The target is a cytoplasmic protein from Archaeoglobus, with the sequence: MGEKFAIFLFTDEEMCMVHAFLYVKELNEKGIEAKLILEGKATAVPKLYADGKGLVGKWYSVAKENGWIDCTCKACSAVTGSLEAAEKEGLRICSDLNGHVSMEKYVSQGYRIIVL

The starting design is a 66-residue minibinder: QKIPMNGSEEEEIASIRFIIRFAASYYPHLSKRQLYRKYQRIAKYIEEPEHQKTFLRLAREFLARQ

In silico complex, binder last:
Amino acid sequence: MGEKFAIFLFTDEEMCMVHAFLYVKELNEKGIEAKLILEGKATAVPKLYADGKGLVGKWYSVAKENGWIDCTCKACSAVTGSLEAAEKEGLRICSDLNGHVSMEKYVSQGYRIIVL
Amino acid sequence: QKIPMNGSEEEEIASIRFIIRFAASYYPHLSKRQLYRKYQRIAKYIEEPEHQKTFLRLAREFLARQ
């Protein structure tokens, strides 16, 4: 059985964001299941990059349109002011760990965890 | 030093305090008044009224110490 990955992206540094989107793309295109979870400052992405502009916007749009973004954190999105944008972008909003995204639910489903 | 896990109330308080501090660090240039308005907007996404009240109380206490 092949490995599968849940990539938790916390940082809003462009280098890290671009690579997270590229990794989730590469893995899925190679038949390795990978999901991206937006946390922390990265929850601002749907607000800041919905227009698809720039390198981050391009790869975010690809990840979103292909369904590779599994959810975004409710509590963190409320802080970054991104909840309305996340809804408009059609992203699932998760709050199952005191308003945050449970990591255990991915571990129990056999996902290997990557945190950026 | 671990926080004692004697009930869900302690976990909720810790989670609330984390969010309050995260918002303050995310908006370092806001005045106390502007930051409190952010807390009010955040609080509207809290579904349970008792949790919402607790959030705003702890936010006011945090701002009073700034």

The site combines a largely nonpolar helical surface of the target (Ala75, Cys76, Ala78, Val79, Thr80 and Leu83), bordered by Lys41 and Lys74, with a loop carrying Asn98 and His100. Helix 1 of the starting binder lays Phe18, Ile19, Phe22, Ala23 and Tyr26 across the site, while its Ser15 hydrogen-bonds to the target loop. Binder Tyr27 and, from helix 2, Ile42 and Tyr45 also meet the helical surface, and binder Glu47 forms a salt bridge with target Lys74.

All structures and binding effects described here are computed predictions rather than measurements. Each trial alters the best binder so far, called the baseline.

## Trial 1: Ser25

With p.Ser25Asp, predicted binding to the target gets better. Neither serine nor aspartate at this helix 1 position makes a lasting contact with the target, so the interface does not explain the gain. The added negative charge might act within the binder, which is rich in lysine and arginine. The substitution enters the baseline.

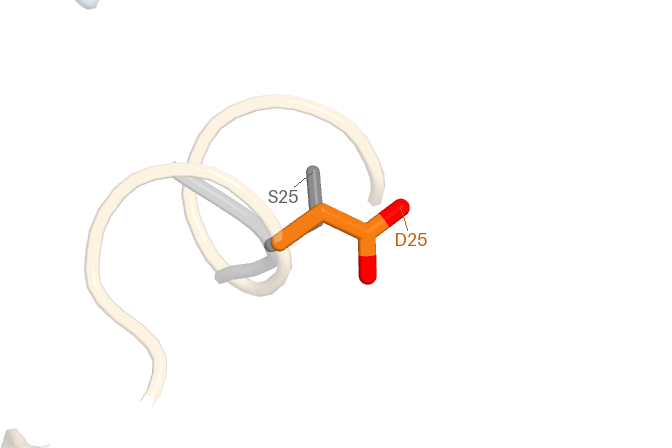
The p.Ser25Asp substitution, with the old side chain in gray and the new in orange; target residues, otherwise blue, are too distant to appear. Each close-up shows one of several predicted models, with close polar atoms joined by dashes; the discussion ignores those that don't recur across predictions.

## Trial 2: Tyr27

The substitution p.Tyr27Thr is expected to weaken binding. From the loop after helix 1, tyrosine rests against target Val79 and hydrogen-bonds to its backbone. Threonine does neither, presumably because it is too short. Binder Lys38 picks up a hydrogen bond to the same backbone, apparently without making up the loss, and Tyr27 is retained.

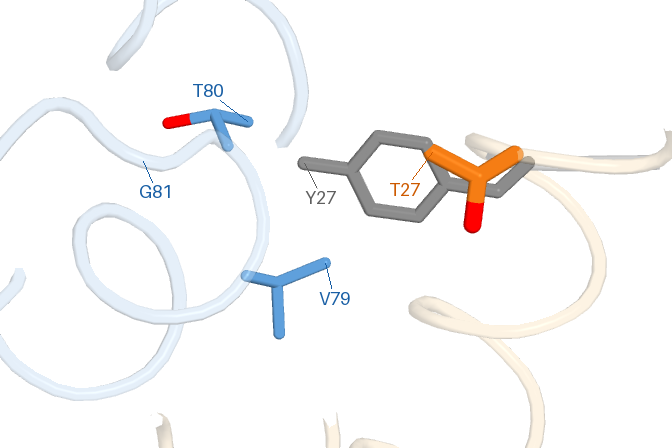
The p.Tyr27Thr substitution beside target Val79, Thr80 and Gly81.

## Trial 3: Glu11 and Ser15

There is reason to expect that p.Glu11Gln with p.Ser15Glu makes binding weaker. Both lie in helix 1, where residue 11 only grazes target Asn98 in either form. In the baseline, Ser15 hydrogen-bonds to the backbone of target Asn98 and to target His100; glutamate bonds to and leans on Asn98 but gives up the histidine. That loss is a plausible cause, although the substitutions are not tested separately. Neither is kept.

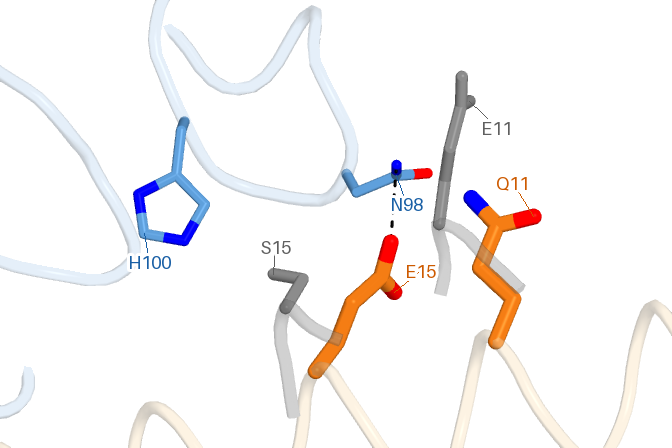
The p.Ser15Glu and p.Glu11Gln substitutions with target Asn98 and His100.

## Trial 4: Tyr26

When it comes to p.Tyr26Phe, modelled binding gets worse. The helix 1 ring still lies against target Lys41 and Thr80 without its hydroxyl. Elsewhere, however, binder Ser15 loses its bond to the target Asn98 backbone, and binder Ile19 and Ala23 part from target His100 and Val79, respectively. The hydroxyl may therefore help to set how the whole helix sits. Tyrosine stays.

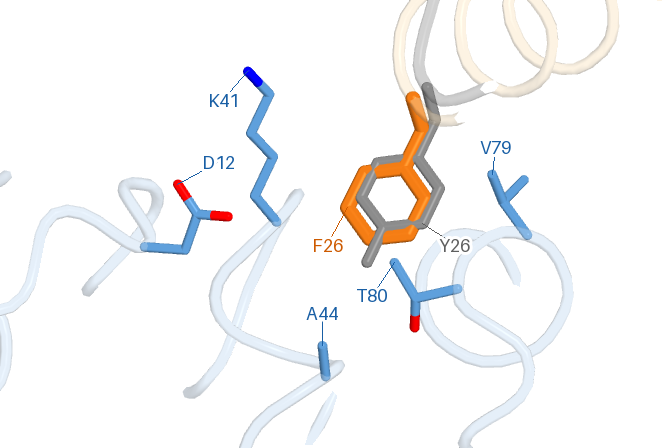
The p.Tyr26Phe substitution among target Asp12, Lys41, Ala44, Val79 and Thr80.

## Trial 5: Ala23

The substitution p.Ala23Ser is expected to reduce binding. The alanine methyl on helix 1 fits against target Val79, whereas serine hardly reaches it, and a hydroxyl is probably a poor partner for that nonpolar side chain. The binder's N-terminus gains contacts with target Lys74 and Ser95, but binder Ile19 leaves target His100 and the salt bridge from binder Glu47 to target Lys74 breaks. The baseline is unchanged.

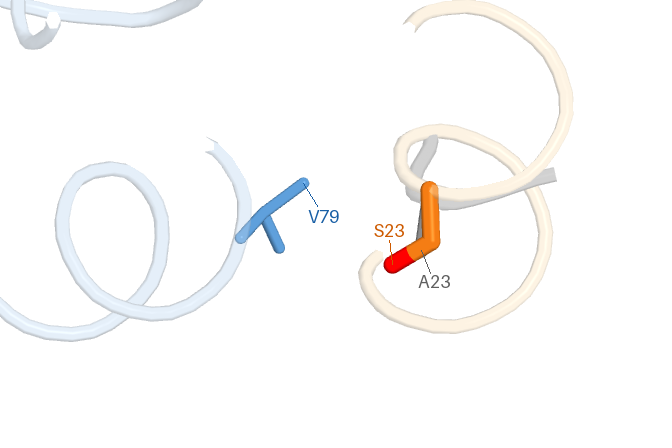
The p.Ala23Ser substitution next to target Val79.

## Trial 6: Phe18 and Ile42

There is reason to expect that p.Phe18Ala with p.Ile42Leu makes binding neither stronger nor weaker. Removing the ring from helix 1 ends its contact with target His100, while leucine on helix 2 covers target Ala78 and Val79 as isoleucine does. Binder Phe22 newly touches target Thr80, and binder Tyr45 reaches target Ala78. The substitutions could each be neutral or could offset one another. The pair is not adopted.

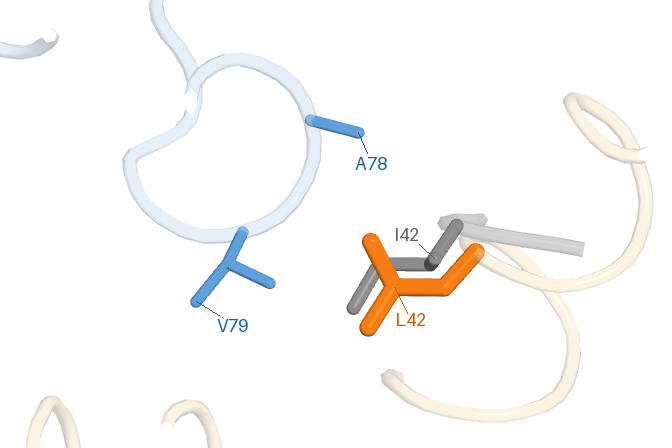
The p.Ile42Leu substitution with target Ala78 and Val79.

## Trial 7: Ser15

With p.Ser15Thr, predicted binding gets worse. Threonine retains a hydroxyl, yet it merely rests on target Asn98, without serine's hydrogen bonds to that residue's backbone and to target His100. Binder Ile19 and Ala23 also lose their respective contacts with target His100 and Val79. The extra methyl probably prevents a close, well-oriented approach of helix 1 to the loop. Serine is retained.

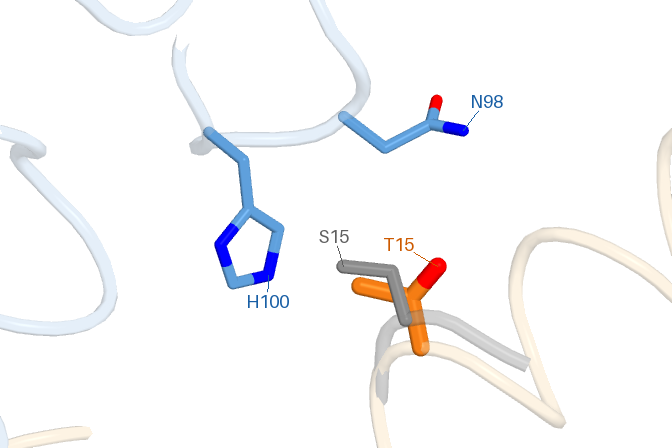
The p.Ser15Thr substitution beside target Asn98 and His100.

## Trial 8: Ala23 and Tyr45

Together, p.Ala23Val and p.Tyr45Asn are expected to weaken binding greatly. In the baseline, Ala23 on helix 1 touches target Val79, while Tyr45 on helix 2 lies against target Leu83 and bonds through its own backbone to target Lys74. The variant cannot be placed reliably on the target, so its contacts are unknown. Crowding by the branched valine, loss of the aromatic surface, or both could be responsible. Both substitutions are discarded.

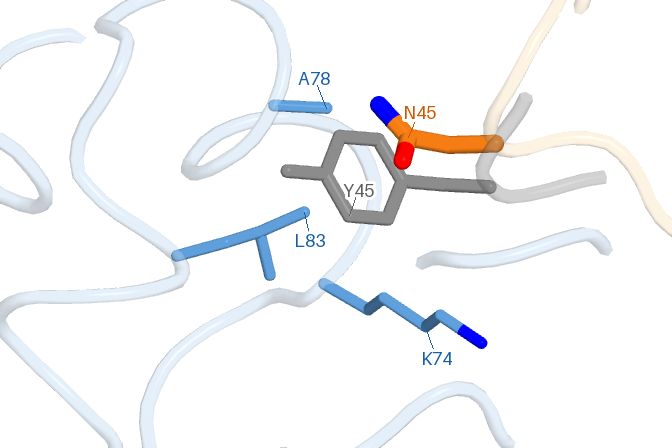
The p.Tyr45Asn substitution with target Lys74, Ala78 and Leu83.

## Trial 9: Met5 and Ile42

There is reason to expect that p.Met5Phe with p.Ile42Leu makes binding stronger. In the N-terminal loop, methionine has no stable target contact and phenylalanine just brushes target Asn98; leucine preserves the packing against target Ala78 and Val79. The backbone of binder Lys2 now bonds to target Lys74, and binder Ile3 settles on target Lys74 and Ala75. Meanwhile, binder Ile19 and Ala23 leave target Val79, and Ile19 also leaves target His100. A better-seated N-terminus may outweigh these losses, though neither substitution can be credited alone. Both join the baseline.

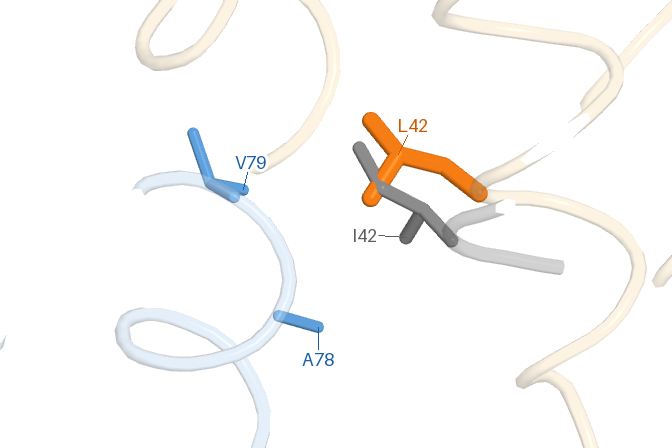
The p.Ile42Leu substitution beside target Ala78 and Val79.

## Trial 10: Ile46

In the case of p.Ile46Met, computed binding stays about where it was. This residue, in the loop after helix 2, has no persistent target contact in either form, and one nonpolar side chain seems able to replace the other. The baseline keeps isoleucine.

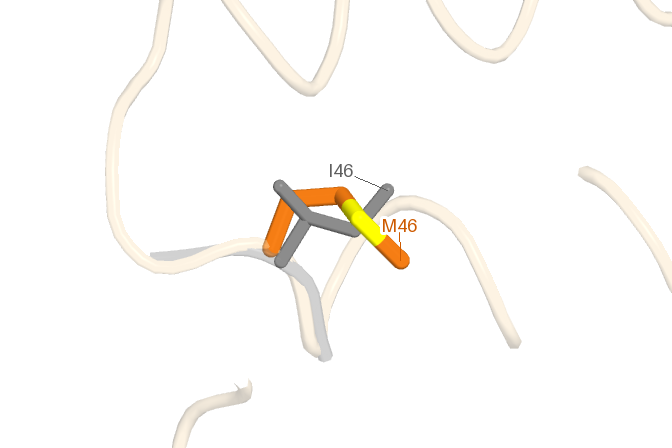
The p.Ile46Met substitution, with no target residue near enough to draw.

## Trial 11: Tyr45

The substitution p.Tyr45Arg is expected to improve binding. Tyrosine in the current baseline contacts target Ala78 and Leu83; arginine keeps only Leu83, while binder Gln1 gains a contact with target Ile93. Arginine's long aliphatic stem can plausibly stand in for the ring against leucine. No salt bridge appears for it, so the contacts explain the gain only in part. Arg45 is carried forward.

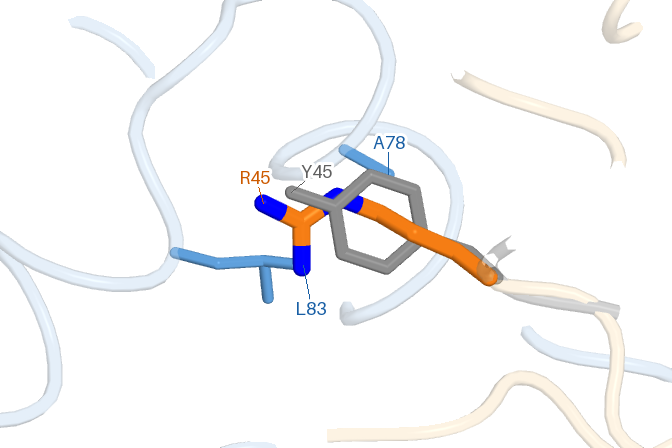
The p.Tyr45Arg substitution with target Ala78 and Leu83.

## Trial 12: Arg60

There is reason to expect that p.Arg60Lys makes binding no stronger or weaker. The exchange preserves a positive charge on helix 3, where neither residue engages the target, which is consistent with so little effect. Arginine remains.

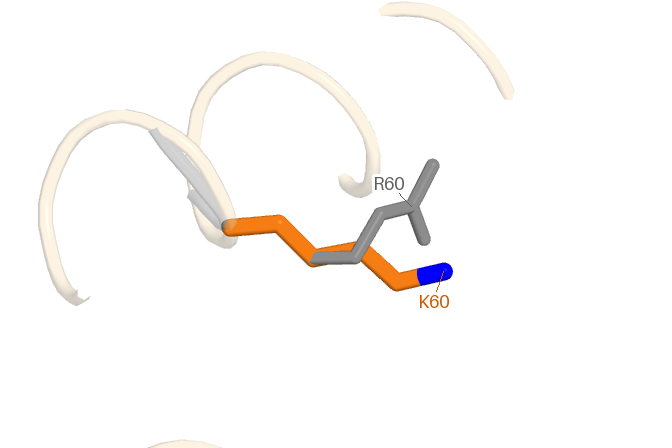
The p.Arg60Lys substitution, with no target residue within drawing distance.

## Trial 13: Ile46

With p.Ile46His, predicted binding gets much worse. Neither loop residue holds a direct contact with the target, but binder Gln1 loses its hydrogen bond to target Lys74 and its packing against target Lys74 and Ile93. Since methionine is tolerated here, a nonpolar side chain may support the binder's own structure, and hence its N-terminus, in a way that the polar imidazole ring cannot. Isoleucine is kept.

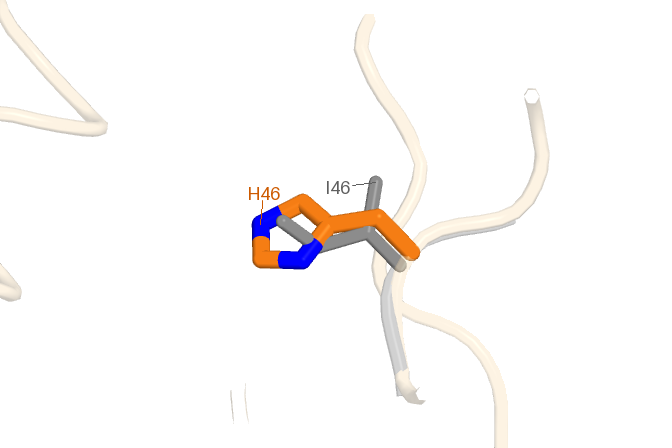
The p.Ile46His substitution, with no target residue close enough to show.

## Trial 14: Lys38 and Lys53

The combination of p.Lys38Phe and p.Lys53Glu is expected to weaken binding. Neither lysine contacts the target steadily in the baseline. Phenylalanine on helix 2 adds packing against target Val79, while glutamate on helix 3 stays out of the interface. These contacts do not account for the decline, which cannot be assigned to either substitution. Both lysines remain.

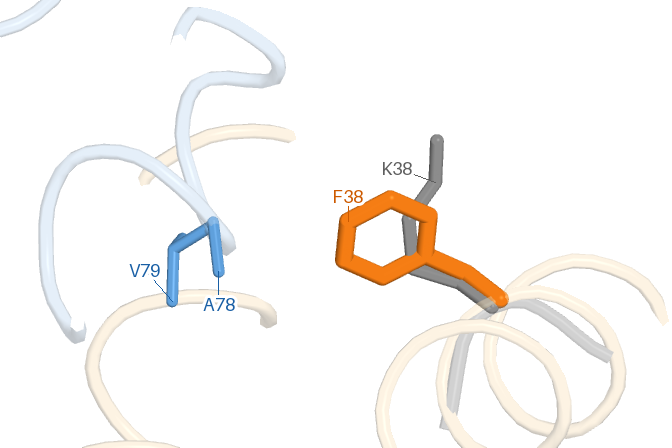
The p.Lys38Phe substitution near target Ala78 and Val79.

## Trial 15: Ser15

There is reason to expect that p.Ser15Ile makes binding far weaker. Isoleucine presses against target Asn98 and His100, but its side chain cannot form serine's hydrogen bonds. Binder Gln1, Phe5 and Ile19 also lose packing against target Glu87, Asn98 and Ala75, respectively. Taken with the glutamate and threonine variants, this suggests that the position needs both small size and a well-placed hydroxyl. Ser15 stays.

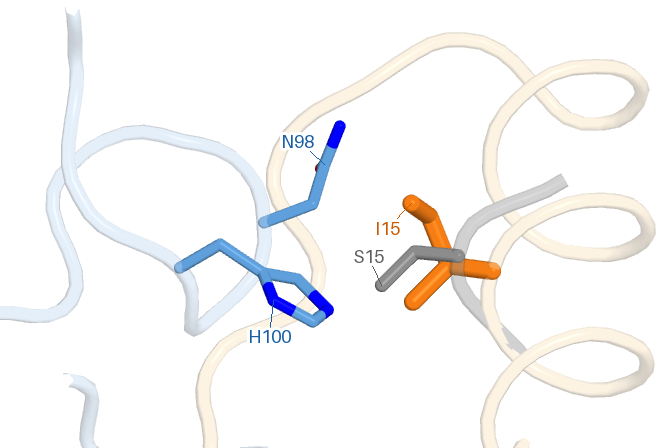
The p.Ser15Ile substitution with target Asn98 and His100.

## Trial 16: Glu9

As for p.Glu9Lys, modelled binding stays roughly where it was. Neither residue, early in helix 1, keeps contact with the target, which probably explains why even a charge reversal is tolerated. The substitution is not adopted.

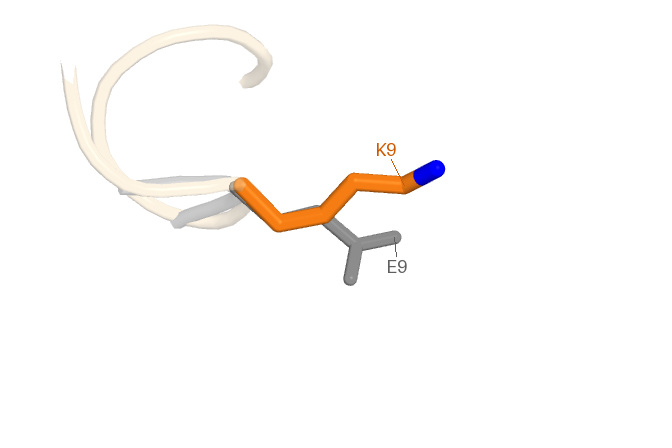
The p.Glu9Lys substitution, with no target residue near enough to appear.

## The resulting design

The best design overall is the baseline established in trial 11: QKIPFNGSEEEEIASIRFIIRFAADYYPHLSKRQLYRKYQRLAKRIEEPEHQKTFLRLAREFLARQ

It carries p.Met5Phe, p.Ser25Asp, p.Ile42Leu and p.Tyr45Arg, and is predicted to bind far better than the starting design, with a confidently modelled interface.

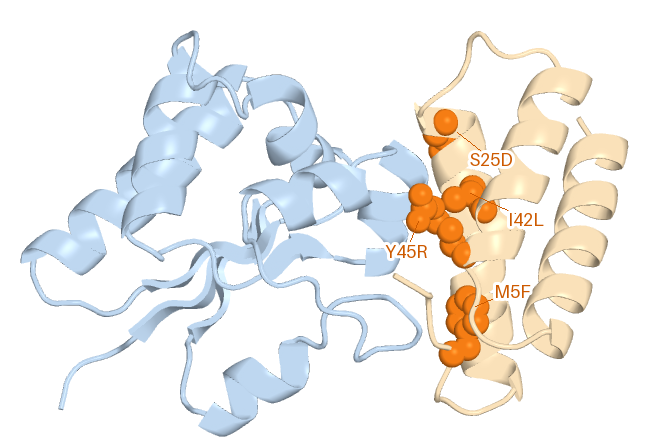
The whole final complex, with the target in pale blue, the binder in pale orange and the side chains that differ from the start as orange spheres.

Against this target, the predictions favor nonpolar coverage of the helical surface, flanked by precise hydrogen bonds. Binder Phe22 spans target Gly40, Lys41, Cys76, Val79 and Thr80, accompanied by binder Phe18, Ile19 and an aliphatic residue at 42. In the binder, tyrosine is preferred at 26 and 27, alanine at 23, and arginine at 45, against target Leu83. Serine is favored over every alternative tried at 15, where it bonds to target Asn98 and His100.

The favored design also uses its N-terminal loop: binder Gln1 to Ile3 gather around target Lys74, and binder Pro4 to Gly7 follow the target loop from Ser95 to Gly99, largely through hydrogen bonds involving backbone atoms. Away from direct contact, the predictions favor aspartate at binder position 25 and a nonpolar residue at 46, while 9 and 60 tolerate the changes tried. They argue against enlarging Ser15, shortening Tyr27, removing the Tyr26 hydroxyl, or placing polar groups at 23 or 46.